An arginine sits on a strand of the target, a DUF2262 domain-containing protein from Methylobacteriaceae, in a site that also holds a tyrosine, a run of acidic side chains and a small nonpolar patch. The binder is a nanobody (VHH) of 120 residues. All structures and binding effects described here come from computation, and none has been measured.

Target sequence: MGVWYTRMGPAGWVGQIDHVRVYLSDEEGEICRAQAAVAAAVTASLASLRDAASAYLDLFVDRGKACGRAQEPWWLDEVEFRDQTEEETVCYALHFSLHGDDGGLWTVGMRASADGHLPFRFERWQG

Starting nanobody: EVQLVESGGGVVQPGGSLRLSCAASGFTVSDADLYWYRQAAGIERELIASIRRSGNKTYVDSVKGRFTISRDNSENTMYLQMNSLRAEDTGLYYCAAIPPGDDGFFEMYWGQGTLVTVSS

Folding the sequences together gives this model.
Amino acid sequence: MGVWYTRMGPAGWVGQIDHVRVYLSDEEGEICRAQAAVAAAVTASLASLRDAASAYLDLFVDRGKACGRAQEPWWLDEVEFRDQTEEETVCYALHFSLHGDDGGLWTVGMRASADGHLPFRFERWQG
Amino acid sequence: EVQLVESGGGVVQPGGSLRLSCAASGFTVSDADLYWYRQAAGIERELIASIRRSGNKTYVDSVKGRFTISRDNSENTMYLQMNSLRAEDTGLYYCAAIPPGDDGFFEMYWGQGTLVTVSS
Repeated sequence: MGVWYTRMGPAGWVGQIDHVRVYLSDEEGEICRAQAAVAAAVTASLASLRDAASAYLDLFVDRGKACGRAQEPWWLDEVEFRDQTEEETVCYALHFSLHGDDGGLWTVGMRASADGHLPFRFERWQG
Repeated sequence: EVQLVESGGGVVQPGGSLRLSCAASGFTVSDADLYWYRQAAGIERELIASIRRSGNKTYVDSVKGRFTISRDNSENTMYLQMNSLRAEDTGLYYCAAIPPGDDGFFEMYWGQGTLVTVSS
């Protein structure tokens, strides 16, 4: 059973799996085909990709100050595909909240390749 | 029940500014994806700005640098600050929202619209 996407106009398409929103780009009134293929793989393996991305964040982030009592400090909120200029490499973002870090949005960039999906950068935004 | 109520529309001269408000009830704006659409006469409704639950903002090219979408959790309200208005910005402006939902459920809610007229 695939994810059901609704078109939001030129801004793209939105779907949901569990409580996670998934955003895909619009390509002339249709879902971007390259992104759709990767999104199907992502939604099929969402738990493992979430775990890989949060482990990546833990390599760099000292969450002891922010995460007091949380057993699951990283919460995946969104999967976001944005417009890309390169056809060979689809990248997407996993957006996390960190327990105890009010207003913070932590974004892990993911690169999809034939060998798997790997995190390659992170950012924090204040909302 | 989910409701969205726009306000702040009016008549303004080119180069002027307006701030649109979208008061929400039945859900919390910080938990939702929020959108501003506009519709000129004879044209399909078009998305112009969005703010995602994550706080990520998106604008169509025609409004970038001139319009700013924002939200205020304490007032449960979304805003659209419109600066450097042009005649082409004339239209009916709608707020829209996708509140949090259950698995497999996905629904977009709309306000009634507020009219913005840019004319001398």

Numbering runs sequentially along each chain and follows no antibody scheme. In the starting model, target Arg21 forms a salt bridge with binder Asp33 in CDR1 and hydrogen bonds with the CDR3 backbone. CDR2 faces target Asp77 and Glu80, while binder Tyr35, Leu47, Phe106 and Met108 cover the patch formed by target Met8, Ala11 and Val14. Each mutant is made from, and compared with, the incumbent, meaning the best design so far.

## Phe106Tyr

Phe106Tyr in CDR3 is predicted to leave binding about the same. Tyrosine keeps the contact with target Val14 and adds packing and hydrogen bonds at target Gly15 and Gln16 as the pose shifts. The new bonds may only repay the cost of taking a hydroxyl out of water. The starting design remains the incumbent.

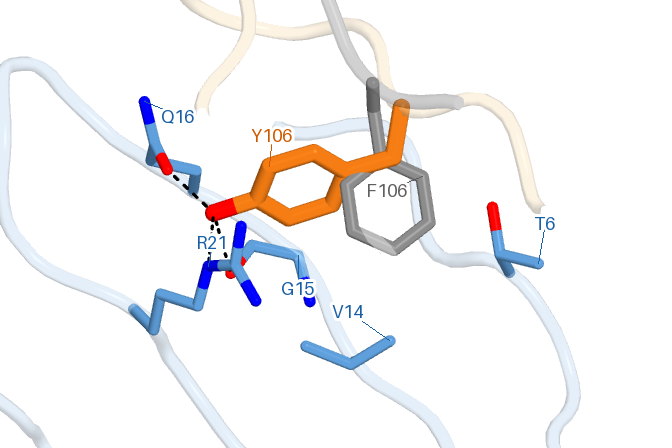
Phe106Tyr is shown with the old side chain in gray, the new one in orange and target residues, including Val14, Gly15 and Gln16, in blue. The close-ups each come from a single predicted structure, whose polar contacts are dashed; only those that persist from model to model count as bonds in the text.

## Arg52Tyr

The CDR2 mutant Arg52Tyr is inferior by the score and is dropped. Arginine lies against target Tyr23 and forms a salt bridge with target Glu80, which a neutral ring cannot do. That loss is a plausible cause, although the mutant cannot be placed reliably on the target.

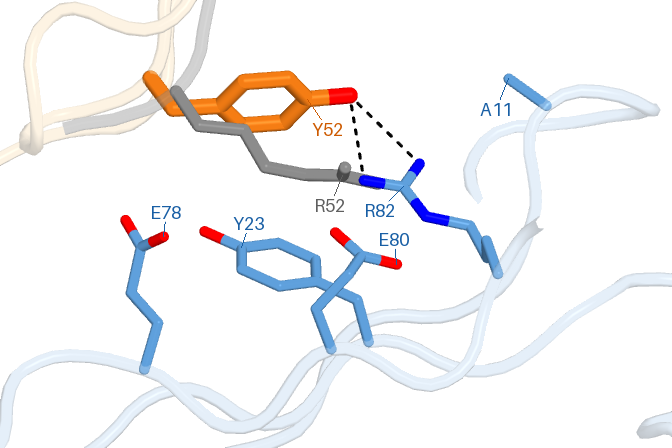
Arg52Tyr is shown with target Tyr23, Glu78, Glu80 and Arg82.

## Asn56Asp

Asn56Asp, also in CDR2, scores level with the incumbent and is not kept. A hydrogen bond to target Glu80 gives way to a close approach of like charges, and binder Arg53 trades its salt bridge with target Asp77 for a bond to that residue's backbone. These changes look unfavorable, so the contacts do not explain the tolerance.

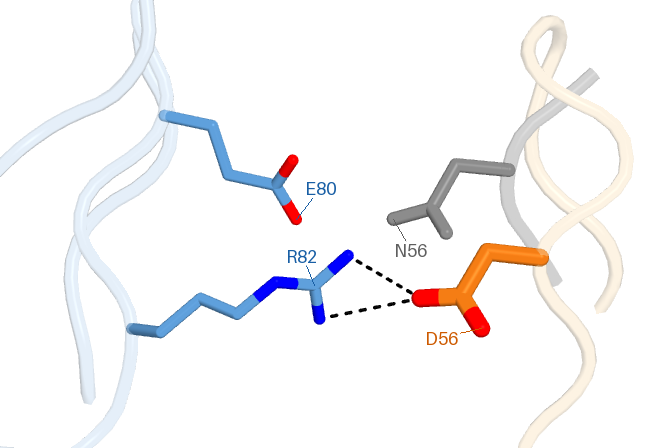
Asn56Asp appears beside target Glu80 and Arg82.

## Asn56Tyr and Gly101Tyr

Together, Asn56Tyr in CDR2 and Gly101Tyr in CDR3 are predicted to strengthen binding. Position 56 exchanges its hydrogen bond to target Glu80 for packing against target Leu105, and Tyr101 rests on target Gln16, which glycine only grazed. The pose shifts, with binder Arg52 gaining a salt bridge to target Glu78 and binder Arg53 losing its bridge to target Asp77. Added aromatic surface may help, but neither mutation can be credited alone. Both are carried forward.

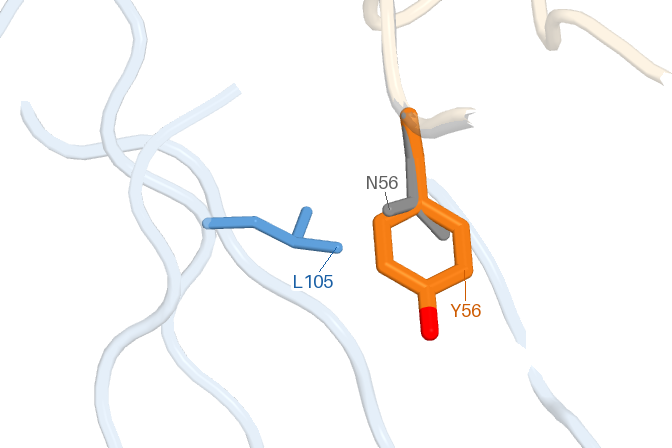
Asn56Tyr is shown with target Leu105, with the old binder laid onto the new pose.

## Met108Trp

Predicted binding is essentially unchanged by Met108Trp in CDR3. Both side chains touch target Met8, and the indole also packs against and hydrogen bonds to target Thr6. There appears to be room for a larger residue but little reward for it, and methionine stays.

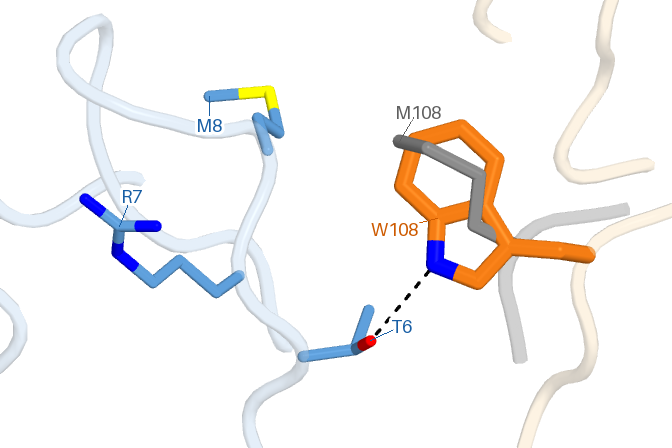
Met108Trp is drawn with target Thr6, Arg7 and Met8.

## Arg52Asp

Arg52Asp is predicted to weaken binding greatly. In the incumbent, this arginine bridges target Glu78 and Glu80 and lies against target Tyr23. The mutant yields no dependable model of the complex, but a short, negative side chain would be expected to turn attraction to the glutamates into repulsion. Arginine is retained.

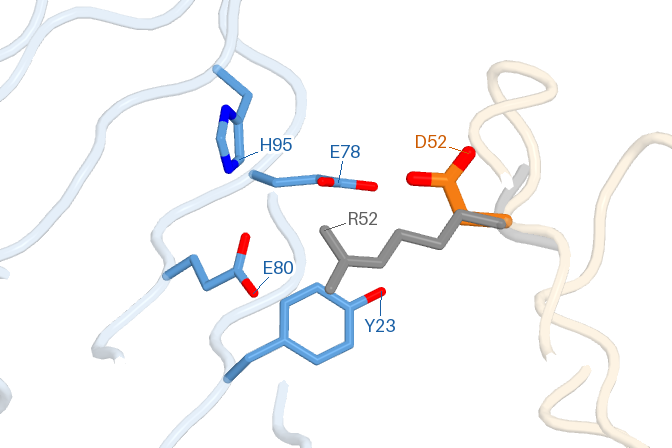
Arg52Asp, laid onto the earlier design's pose, is shown with target Tyr23, Glu78, Glu80 and His95.

## Ile98Tyr

The CDR3 mutant Ile98Tyr is superior by the score and becomes the incumbent. Local contacts do not explain this: isoleucine packs against target Val14 and Arg21 and bonds to the latter through its backbone, whereas tyrosine only brushes Arg21. The benefit may come from the shifted pose, in which binder Ser30 meets target Gly127, binder Asp33 regains packing with target Tyr23, and binder Arg52 bonds to the backbone of target Ala11 while giving up its bridge to Glu78.

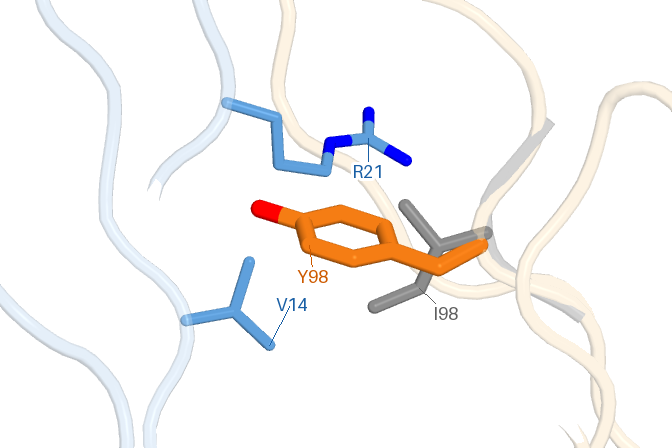
Ile98Tyr is shown with target Val14 and Arg21, with the old binder laid onto the new pose.

## Pro100Leu

Pro100Leu in CDR3 is predicted to strengthen binding. Proline hardly reaches target Arg21, while leucine packs against both Arg21 and target Asp77. Charged side chains carry methylene groups that a nonpolar neighbor can cover, and this gain seems to outweigh the lost contact between binder Tyr101 and target Gln16. The mutation is carried forward.

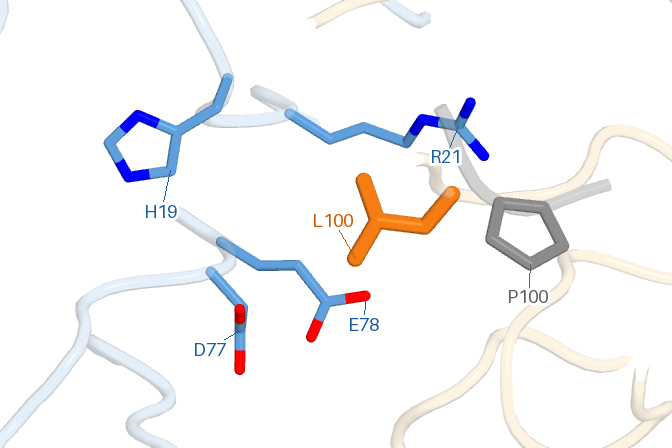
Pro100Leu appears with target His19, Arg21, Asp77 and Glu78.

## Tyr35Phe

With Tyr35Phe in CDR1, the design is inferior by the score. Either ring packs against target Met8, so the contacts leave the loss unexplained. The hydroxyl may have a role within the nanobody or toward solvent, and tyrosine is kept.

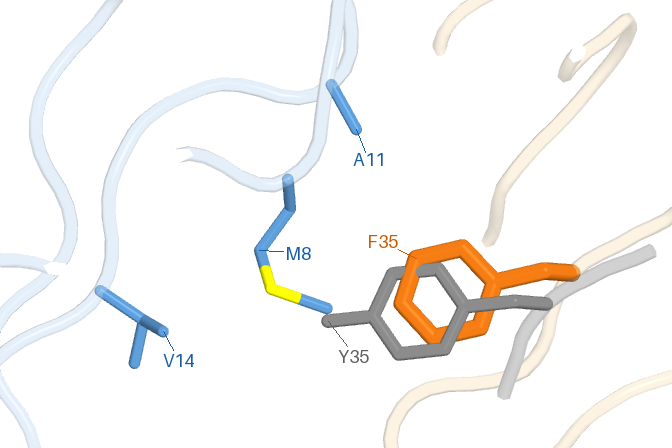
Tyr35Phe is drawn with target Met8, Ala11 and Val14.

## Arg52Leu

Arg52Leu is far inferior by the score and is discarded. Leucine packs against target Tyr23 and Glu78, but supplies neither arginine's salt bridge to target Glu80 nor its hydrogen bonds to the target backbone at Ala11 and Phe81. The pose shifts, and binder Ser54 also loses its bond to Glu80. Taken with the tyrosine and aspartate mutants, this suggests that the position needs a long, positively charged hydrogen bond donor.

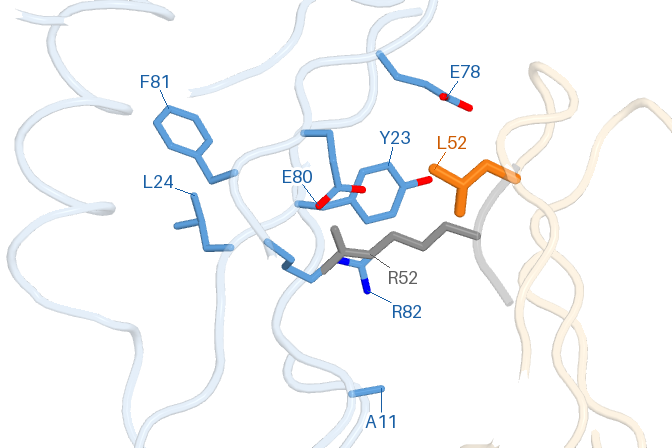
Arg52Leu is shown among target Ala11, Tyr23, Glu78, Glu80 and Phe81.

## Tyr98Leu

Tyr98Leu is predicted to strengthen binding and is adopted. In the incumbent, which now carries Leu100, Tyr98 packs against target Val14 and Arg21 and makes a backbone hydrogen bond to Arg21. Leucine keeps both Arg21 interactions and leaves Val14, while binder Phe106 settles onto target Val14 and Gln16. The smaller side chain may make room for that ring.

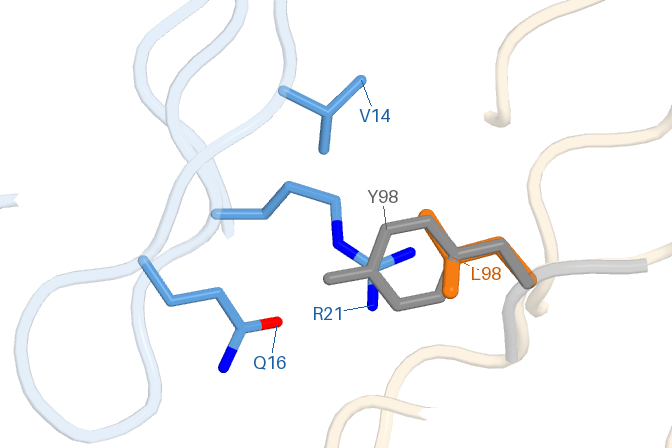
Tyr98Leu appears with target Val14, Gln16 and Arg21.

## Pro99Tyr

A large weakening of binding is predicted for Pro99Tyr in CDR3. The proline backbone accepts a hydrogen bond from target Arg21, whereas tyrosine makes no lasting contact with the target. In the shifted pose, binder Arg52 also loses its bonds to target Ala11 and Phe81. Proline, which probably holds the loop in a shape that suits Arg21, stays.

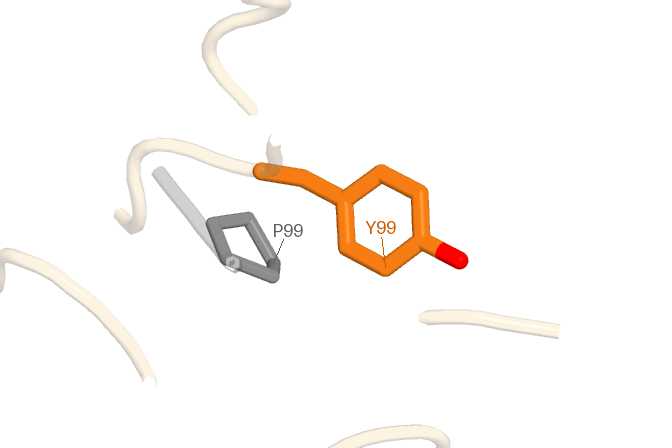
Pro99Tyr is shown with the old binder laid onto the new pose and no target residue near enough to draw.

## Arg53Ala and Leu98Tyr

The mutant combining Arg53Ala in CDR2 with Leu98Tyr in CDR3 is far inferior by the score. Alanine forfeits the salt bridges to target Asp77 and Glu78, and position 98 moves from target Arg21 to Val14 and Gly15 as the pose shifts. Tyrosine has already ranked below leucine here, and the lost charge plausibly adds to the damage, but Arg53Ala is not tested alone. Neither mutation is kept.

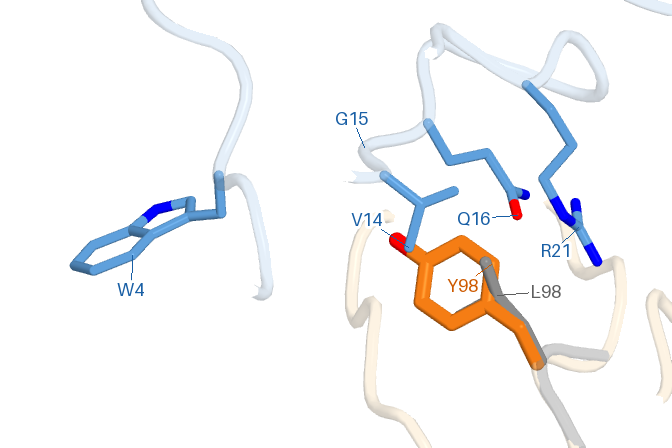
Leu98Tyr is shown with target Val14, Gly15 and Arg21, with the old binder laid onto the new pose.

## Leu98Asp

Leu98Asp is predicted to weaken binding sharply. Aspartate forms a salt bridge with target Arg21, but in a different pose and without leucine's packing or backbone hydrogen bond. Arg21 already pairs with binder Asp33 in the incumbent, so a second carboxylate may cost more in desolvation than it returns. Leucine remains.

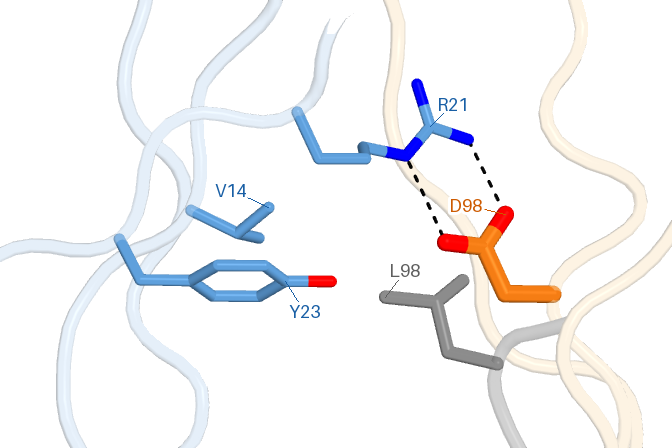
Leu98Asp is drawn with target Val14, Arg21 and Tyr23.

## Pro99Asp

By the score, Pro99Asp is far inferior to the incumbent, which stands. A salt bridge to target Arg21 replaces the backbone hydrogen bond, the pose shifts, and binder Arg52 again lets go of target Ala11 and Phe81. Similar losses with two very different side chains support the inference that proline matters for loop shape.

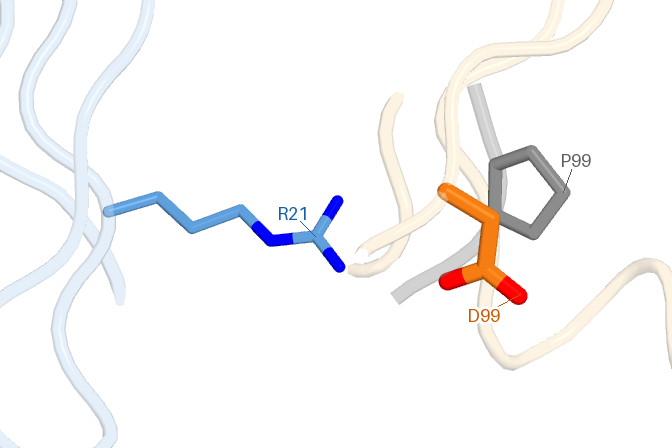
Pro99Asp is shown with target Arg21, with the old binder laid onto the new pose.

## Ser30Asp and Asp33Asn

The CDR1 pair Ser30Asp and Asp33Asn is predicted to weaken binding greatly and is rejected. Position 30 loses its faint contact with target Gly127. Asn33 hydrogen bonds to target Tyr23 and Glu78 and removes a negative charge near the latter, but lacks the salt bridge to target Arg21, and the pose shifts. The missing bridge is a likely cause, though the two mutations are not separated.

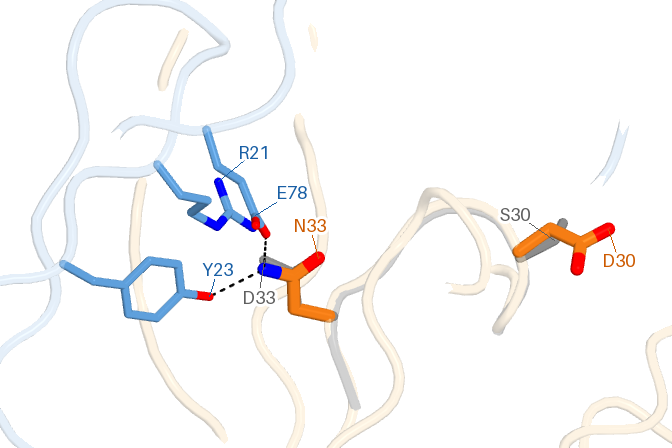
Asp33Asn and Ser30Asp are shown with target Arg21, Tyr23 and Glu78, with the old binder laid onto the new pose.

## Arg53Lys

Arg53Lys is far inferior by the score. Lysine still lies against target Glu78, but makes neither of arginine's salt bridges to target Asp77 and Glu78. Binder Ser54, Asn73 and Leu100 also lose contacts with target Arg82, Gly127 and Asp77, respectively. Charge alone seems insufficient, perhaps because only the broad guanidinium group can span both carboxylates. Arginine is kept.

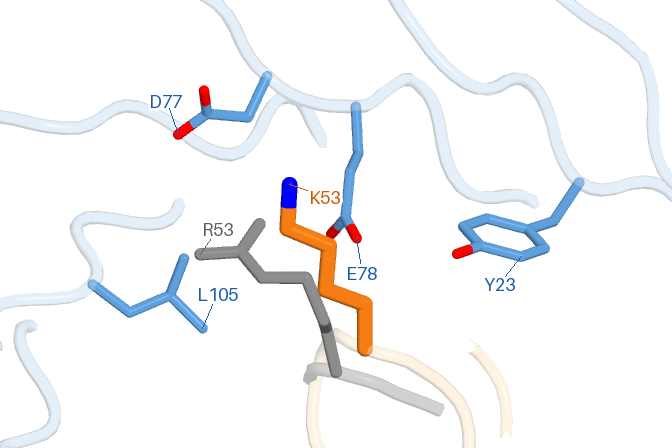
Arg53Lys appears with target Tyr23, Asp77, Glu78 and Leu105.

## Thr58Ala

Thr58Ala in CDR2 has little predicted effect on binding and is not adopted. The contact moves from target Ala11 to Pro10, and binder Leu47 likewise leaves Ala11 for target Met8 and Pro10. This nonpolar patch appears to accept more than one packing arrangement.

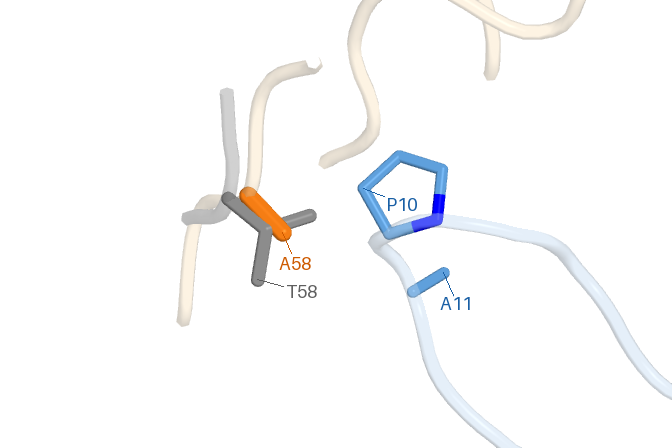
Thr58Ala is drawn with target Pro10 and Ala11.

## What the predictions favor

The best design overall is the incumbent established by Tyr98Leu. It differs from the start by Asn56Tyr, Ile98Leu, Pro100Leu and Gly101Tyr, is far superior to it by the score, and has a confidently predicted interface.

Final nanobody: EVQLVESGGGVVQPGGSLRLSCAASGFTVSDADLYWYRQAAGIERELIASIRRSGYKTYVDSVKGRFTISRDNSENTMYLQMNSLRAEDTGLYYCAALPLYDDGFFEMYWGQGTLVTVSS

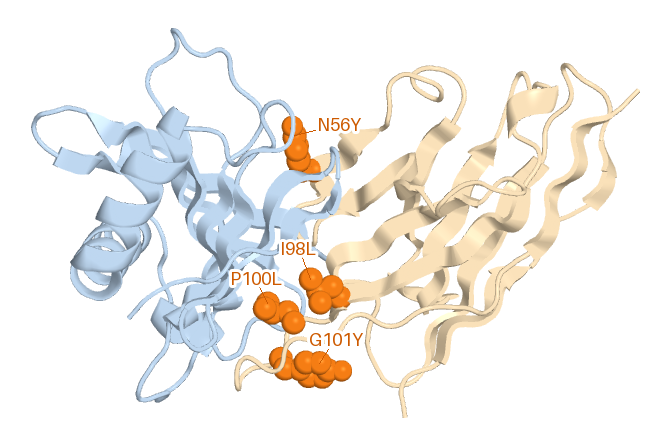
The final complex is shown with the target in pale blue, the binder in pale orange and the side chains that differ from the start as orange spheres.

The predictions favor a binder that surrounds target Arg21 with one carboxylate, at position 33, and with backbone hydrogen bonds and nonpolar packing from Leu98, Pro99 and Leu100. Facing target Asp77, Glu78 and Glu80, they favor arginine at both binder positions 52 and 53. Tyrosine is preferred to phenylalanine at binder position 35, against target Met8. The tyrosines at 56 and 101 are supported only as a pair, with Tyr56 lying against target Arg82 and bonding to target Asp83 in the final model. Binder positions 58, 106 and 108 tolerate the substitutions tried, without gain.

The changes to avoid, on these predictions, are replacing either CDR2 arginine (even with lysine at 53), removing Pro99, placing aspartate at 98 or 99 beside target Arg21, and moving the CDR1 negative charge from position 33 to 30.